# Designing a minibinder for a Vibrio transposase

The target is a Vibrio protein annotated as containing a helix-turn-helix domain of the IS204/IS1001/IS1096/IS1165 transposases; the sequence here may be just one domain.

Target sequence: MVPILTQLLSQLLHIQGQAIQSIKIDESTQTVDVYCRRDRRFKVTDPKSHQACTVNTYVSRTIYDLPISGRCCRIHIELAQVRTTEGERRVEECAFVEKGVRYSKRFCEQISGLCRHMPISVIARHYGLRWETIKNIDKASLHRTLPPSEPSKLRGLNVLALMKSLRARATII

Starting binder, 73 residues: QSPAFTMLIFAILQKALDPVIKVILLEEKLEERKKSGDGDGDDDEDEEIEKEINRLIRMAEDLRKAYFRLRQQ

Backbone model:
């Protein structure tokens, strides 16, 4: 693969801490698979304490990202399983992956944004995803964005202002 | 970071990724043609594919720059 393509993809996909090794496109299944290896220059830390830790082993994960040219995008990443000072084993977090789901943060942001404006069934049909998957993505994103106290009052004000702002942009999906 | 701005950012990103995917597919096509041994180097189709690859790379570079400029806002 041409080196400029790897550089362009890495920049556009914004996959920090991972180095693209290869890309496979399957026209029969309409998928793009991006195979990565952990960038070993990145520090390994305990996801809870944020302290430096030793590596026990490396594990593979498959993460879904935004579709590319109508193709399902799967990113195969390598994560360190760390050994904590207390002898526990935890898999490091990935900065571009949403907690609680196997989807990129930007994919979750797009899905959650669409959920504010159209039915989940329409979004599910568009992306070829199950209704439950869309719901779980939206739930994970909402936990990150909701205010911690008096959310009903603040939510009401924010929703009205947000709806007026979205109508002003008027690009219906 | 408004929801509408986020949607615009993702639209530009997807536009930037289209030519990258097309180049990957064309590179695979060229590689398959080399393995078949069909008079590689004398084939006008191979030259046309290479010209299209170069055009798409330039397009991807331009769209990448636009994407990052917009994203910085």
């Amino acid at each position: 693969m041409v080196p400029i393509l790897t550089q362009l993809l890495s920049q556009l996909l914004h996959i920090q801490g991972q180095a693209i090794q290869s890309i496979k496109i399957d026209e029969s299944t309409q998928t793009v698979d991006v195979y990565c290896r952990r960038d070993r220059r990145f520090k390994v830390t305990d996801p809870k304490s944020h302290q430096a830790c030793t590596v026990n082993t490396y594990v593979s994960r498959t993460i879904y990202d935004l579709p590319i040219s109508g193709r399902c995008c799967r990113i195969h990443i390598e994560l360190a399983q760390v050994r904590t000072t207390e002898g526990e084993r935890r898999v490091e977090e990935c900065a571009f992956v949403e907690k609680g789901v196997r989807y990129s943060k930007r994919f979750c942001e797009q899905i959650s944004g669409l959920c504010r404006h159209m039915p989940i069934s329409v979004i599910a049909r568009h992306y070829g995803l199950r209704w439950e998957t869309i719901k779980n993505i939206d739930k994970a994103s909402l936990h990150r964005t909701l205010p911690p106290s008096e959310p009903s009052k603040l939510r009401g004000l924010n929703v009205l202002a947000l709806m007026k702002s979205l109508r002003a942009r008027a690009t219906i999906i | 970071q408004s929801p509408a701005f986020t949607m615009l950012i993702f639209a530009i990103l997807q536009k930037a990724l289209d030519p990258v995917i097309k180049v990957i597919l064309l590179e695979e096509k060229l590689e398959e043609r080399k393995k078949s041994g069909d008079g590689d180097g004398d084939d006008d189709e191979d030259e046309e594919i290479e010209k299209e690859i170069n055009r798409l790379i330039r397009m991807a570079e331009d769209l990448r720059k636009a994407y990052f400029r917009l994203r910085q806002q």

The site includes a hydrophobic helix bearing the target's Leu5, Leu8, Leu9 and Leu12, strand residues Ile23, Ile25 and Val32, and a loop from Leu66 to Ser69. The binder meets it with two helices. All structures and outcomes here are model predictions, not experimental results.

Each candidate changes one binder residue in the best design so far and is compared with that design.

## Methionine in place of Asp18

Asp18, in the binder's first helix, hydrogen-bonds to the target's Ser69. What is the expected effect of methionine here?

Prediction: Binding is expected to stay about the same, and the change is not kept. In a different pose, methionine lies against the target's Ile68, Ser69 and Arg71, perhaps offsetting the lost bond.

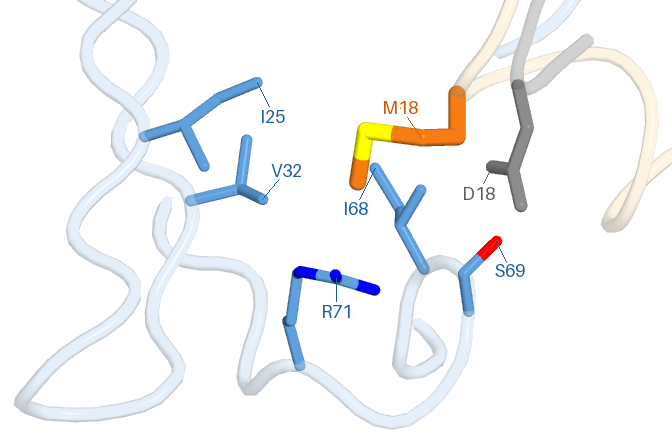
Methionine (orange) in place of Asp18 (gray, old binder overlaid on the new pose), with the target's Ile68, Ser69 and Arg71 in blue. Only one of the repeated predictions is pictured each time, with dashes for its possible hydrogen bonds; the description keeps to bonds found in a majority of the models.

## Methionine in place of Lys15

Lys15, in the first helix, makes no steady target contact. Is a methionine variant predicted to strengthen or weaken binding?

Prediction: Neither; predicted binding is similar, so lysine stays. The pose shifts, but methionine finds no lasting partner either.

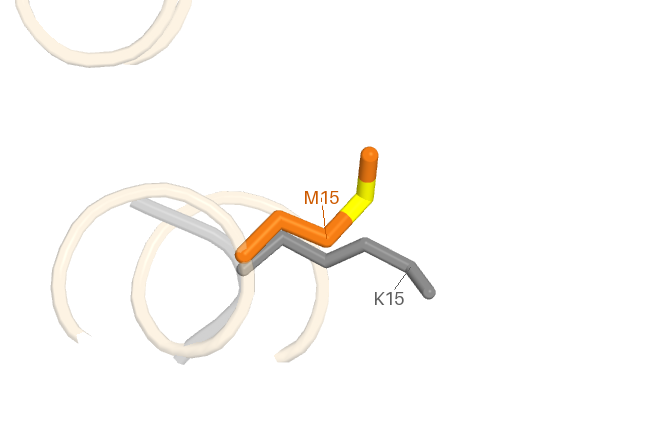
Methionine in place of Lys15, with no target residue close enough to draw.

## Phenylalanine in place of Pro3

Pro3, at the start of the first helix, has no steady hold on the target. How would binding shift with phenylalanine?

Prediction: It would probably strengthen, and this becomes the best design so far. The pose shifts, and the ring settles against the target's Gly113, Leu114, His117, Leu154 and Val159. Glycine's lack of a side chain probably leaves room for the ring, while the leucines offer hydrophobic surface that proline does not reach.

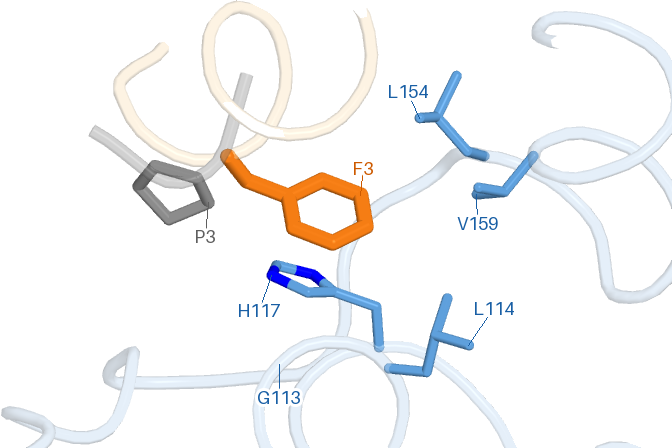
Phenylalanine in place of Pro3, old binder overlaid on the new pose, with the target's Gly113, Leu114, His117, Leu154 and Val159.

## Leucine in place of Phe68

Phe68, in the second helix, rests against the target's Gln11. What should leucine do to binding?

Prediction: Little effect is expected, and phenylalanine remains. Leucine only grazes Gln11. The binder's Leu13 gains the target's Leu66, while binder residues Val20 and Ile24 lose the target's Leu5. The ring seems dispensable.

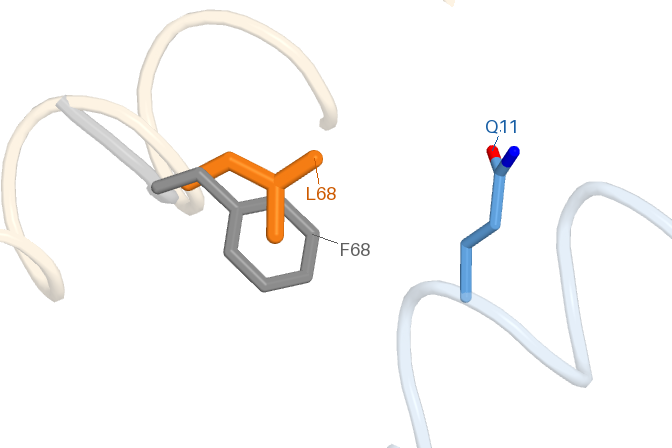
Leucine in place of Phe68, beside the target's Gln11.

## Glutamine in place of Val20

Val20, in the first helix, sits against the target's Leu5 and Leu9. Is glutamine predicted to strengthen or weaken binding?

Prediction: It is predicted to weaken binding greatly, so valine stays. Glutamine touches the target's Leu5, Leu8 and Leu9 and hydrogen-bonds to the Leu9 backbone, while the binder's Ile57 moves from the target's Ile4 to Met1. Burying a polar amide among leucines probably costs more in lost contact with water than the bond repays.

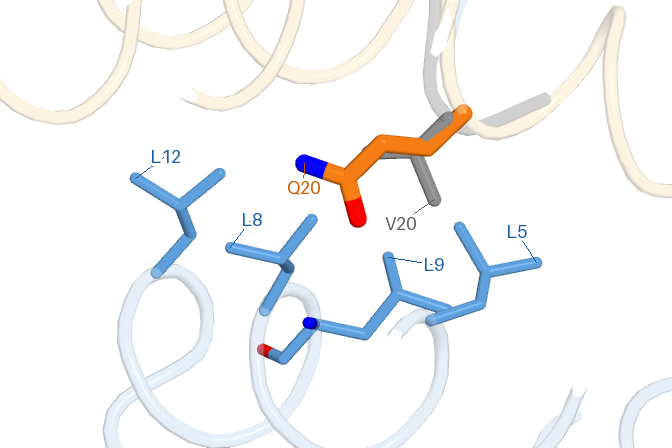
Glutamine in place of Val20, with the target's Leu5, Leu8, Leu9 and Leu12.

## Glutamate in place of Ala11

Ala11, in the first helix, lacks a steady target contact. How would binding shift if the binder took on glutamate?

Prediction: It would probably not shift, and the change is dropped. The new negative charge has no consistent target partner.

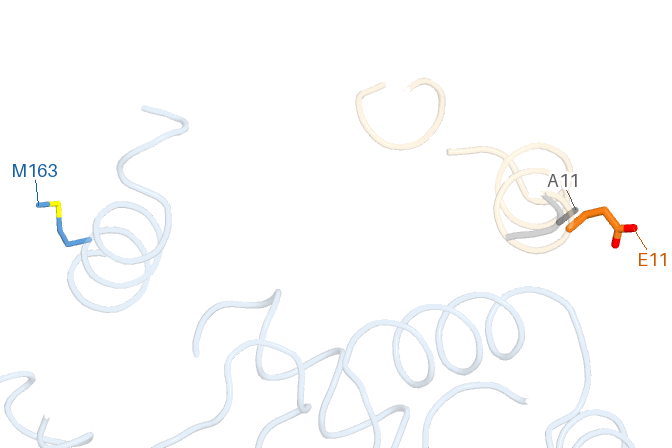
Glutamate in place of Ala11, near the target's Met163.

## Methionine in place of Lys15, alongside Phe3

Lys15 still has no steady contact now that the binder carries Phe3. What effect is expected from methionine?

Prediction: Essentially none is expected, and lysine is retained. Methionine again forms no lasting contact with the target.

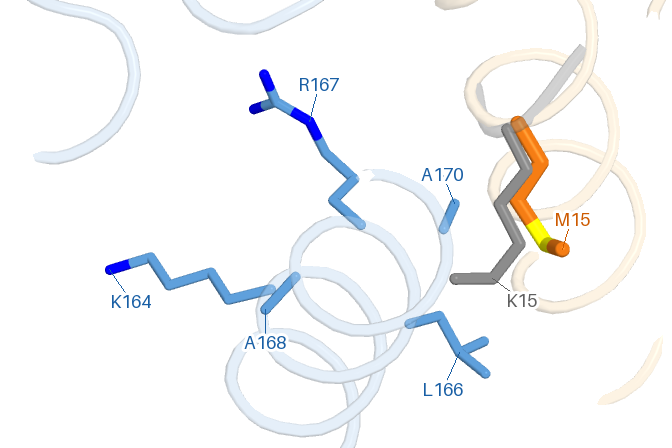
Methionine in place of Lys15, near the target's Lys164, Leu166 and Arg167.

## Glycine in place of Val23

Val23, in the first helix, touches the target's Leu5. Is the glycine variant predicted to bind more strongly or more weakly?

Prediction: More strongly, by the model, making it the best design so far. Glycine hardly reaches Leu5, but the binder's Glu27 and Ile57 now meet that leucine, while its Arg64 loses the target's Leu8. Removing valine may let the target helix settle more comfortably, outweighing glycine's usual cost to helix stability.

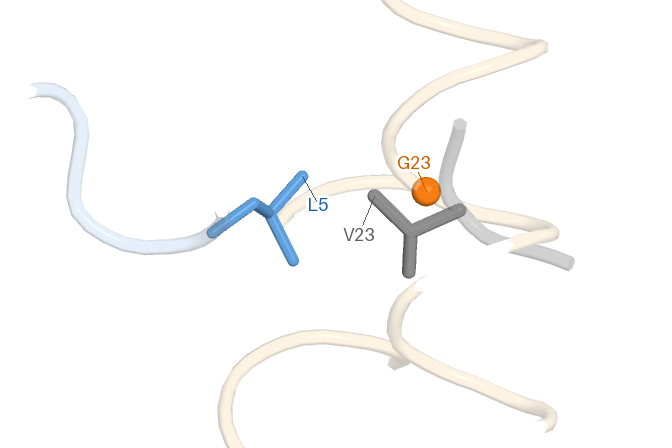
Glycine in place of Val23, beside the target's Leu5.

## Phenylalanine in place of Ile24

Ile24, in the first helix, contacts the target's Leu5, Ile23 and Ile25. How would binding respond to phenylalanine?

Prediction: It would probably hold steady, so isoleucine stays. The ring keeps Leu5 and Ile23 and reaches the target's Met1, Thr6 and Leu9, but gives up Ile25. Among other shifts, the binder's Tyr67 loses the target's Leu12. Gains and losses may cancel.

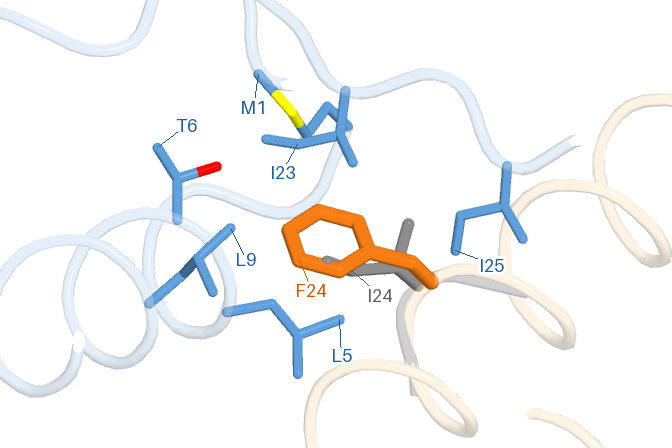
Phenylalanine in place of Ile24, with the target's Met1, Leu5, Thr6, Leu9, Ile23 and Ile25.

## Serine in place of Asp18

The binder's Asp18 still hydrogen-bonds to the target's Ser69. What is the expected effect of serine?

Prediction: No clear effect is expected, and aspartate remains. The shorter side chain just brushes Ser69, while the binder's Phe68 and Arg71 pick up the target's His14. Together with the methionine result, this suggests the aspartate's bond is not essential.

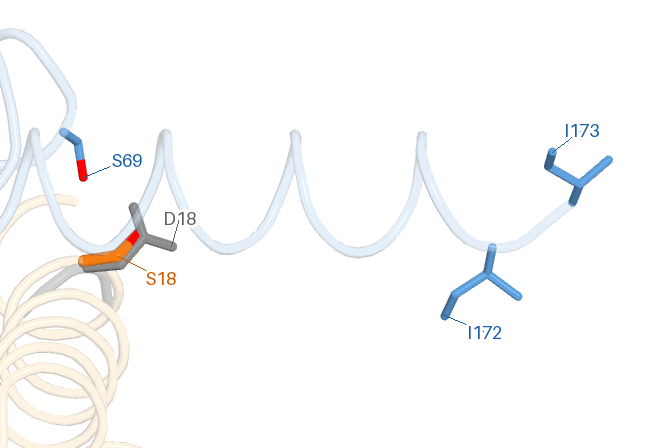
Serine in place of Asp18, with the target's Ser69, Ile172 and Ile173.

## Lysine in place of Arg64

Arg64, in the second helix, lies along the target's Gln11 and Leu12 and hydrogen-bonds to Gln11. Is lysine predicted to strengthen or weaken binding?

Prediction: Neither, in the model, so arginine is kept. Lysine preserves these interactions and also touches the target's Leu8. A long carbon stem ending in a hydrogen-bond donor probably serves in either form.

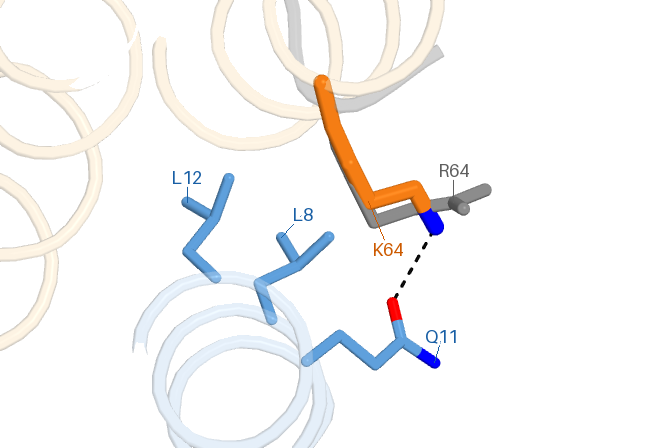
Lysine in place of Arg64, with the target's Leu8, Gln11 and Leu12.

## Arginine in place of Ala66

Ala66, in the second helix, has no steady target partner. How would binding shift with arginine?

Prediction: It would probably stay level, and alanine remains. Arginine finds no partner either. The binder's Phe68 and Arg71 engage the target's His14, again without apparent benefit.

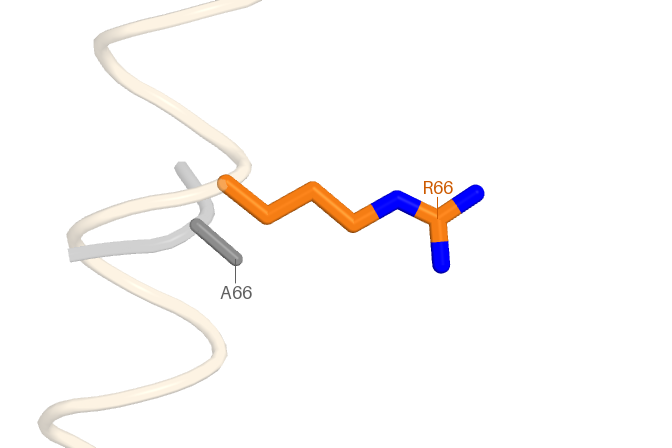
Arginine in place of Ala66, with no target residue close enough to draw.

## Leucine in place of Lys22

Lys22, in the first helix, makes no lasting contact with the target. What is leucine expected to do?

Prediction: It is expected to diminish binding sharply, so lysine stays. The model cannot place this variant on the target with confidence, and the contacts do not explain why. Lysine may help the binder's own fold, though that is speculation.

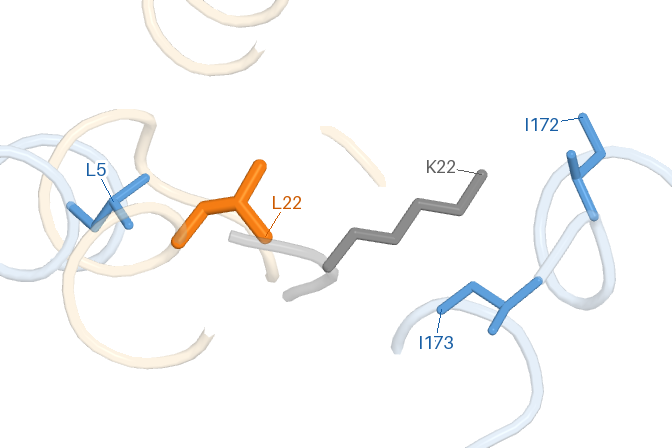
Leucine in place of Lys22, overlaid on the earlier design's pose, with the target's Leu5, Ile172 and Ile173.

## Methionine in place of Lys15, alongside Phe3 and Gly23

With Gly23 also present, the binder's Lys15 remains without a steady contact. Is methionine now predicted to strengthen or weaken binding?

Prediction: Neither; predicted binding is much the same, and the change is set aside. Methionine stays unengaged, and the binder's Tyr67 loses the target's Leu12.

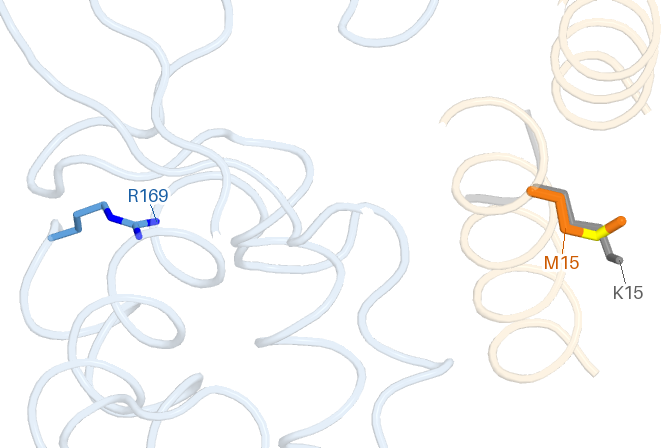
Methionine in place of Lys15, near the target's Arg169.

## Glutamine in place of Met7

Met7, in the first helix, only skims the target's Gln110 and Leu114. How would binding shift with glutamine?

Prediction: It would probably not move, so methionine remains. Glutamine hydrogen-bonds to Gln110, but such a bond at the interface's edge may merely replace bonds to water.

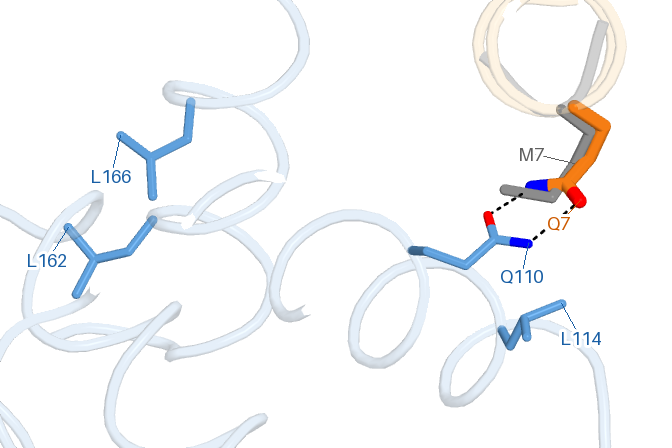
Glutamine in place of Met7, with the target's Gln110, Leu114, Leu162 and Leu166.

## Tyrosine in place of Phe10

Phe10, in the first helix, leans on the target's Leu66 and Gln110. What is the expected effect of tyrosine?

Prediction: Binding is expected to be similar, and phenylalanine stays. Tyrosine keeps the same partners, suggesting that the ring makes the contact and the hydroxyl adds little.

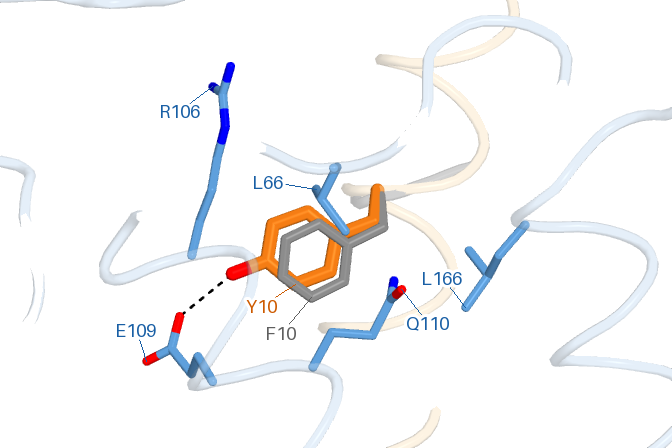
Tyrosine in place of Phe10, with the target's Leu66, Arg106, Glu109 and Gln110.

## Valine in place of Ile21

Ile21, in the first helix, nestles among the target's Ile25, Val32, Ile68 and Arg71. Is valine predicted to strengthen or weaken binding?

Prediction: Neither is predicted, and isoleucine is retained. The shorter valine loses Val32 but keeps the rest, apparently enough hydrophobic contact. The binder's Phe10 and Leu13 also gain the target's Glu109 and Arg106, respectively.

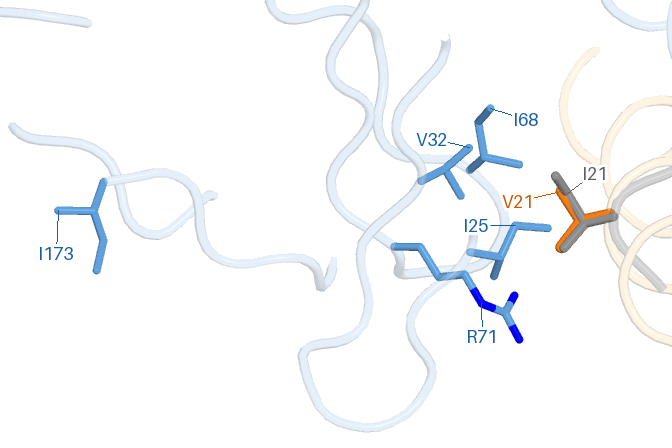
Valine in place of Ile21, with the target's Ile25, Val32, Ile68 and Arg71.

## Aspartate in place of Gln14

Gln14, in the first helix, hydrogen-bonds to the target's backbone at Pro67 and Ser69. How would binding shift with aspartate?

Prediction: It would probably stay about the same, so glutamine remains. Aspartate keeps the Ser69 bond and forms a salt bridge with the target's Arg167. Lacking a side-chain donor, it loses the Pro67 bond, which may offset the gain.

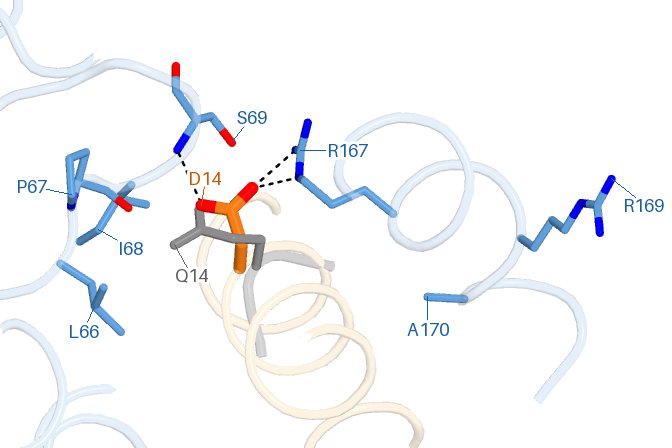
Aspartate in place of Gln14, with the target's Pro67, Ser69 and Arg167.

## What this target wants from a binder

The best design overall carries phenylalanine in place of Pro3 and glycine in place of Val23. It is predicted to bind far better than the starting design, with a confidently modelled interface.

Final sequence: QSFAFTMLIFAILQKALDPVIKGILLEEKLEERKKSGDGDGDDDEDEEIEKEINRLIRMAEDLRKAYFRLRQQ

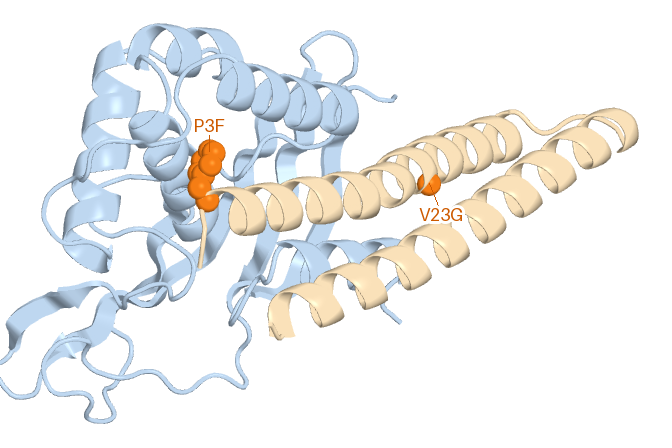
The final complex, target in pale blue and binder in pale orange, with the changed positions as orange spheres.

The predictions favor a hydrophobic face along the binder's first helix. An aromatic ring at position 3 reaches the target's Gly113, Leu114, His117 and Leu154, and another at 10 meets Leu66. Binder residues Leu13, Ala16 and Leu17, never varied, cover the target's Leu12. Position 20 suits a small nonpolar side chain against the target's Leu5 and Leu9, while 23 does better with glycine than valine. Positions 21 and 24 meet the target's strands and tolerate modest differences in hydrophobic size.

Polar contacts appear more flexible. Binder position 14 can bond to the target's loop backbone with glutamine or aspartate, and 64 to the target's Gln11 with arginine or lysine. The predictions argue against glutamine amid the leucines at binder position 20, and against leucine at 22. New hydrogen bonds or salt bridges alone bring no predicted gain here, and a residue without target contacts is not necessarily safe to change.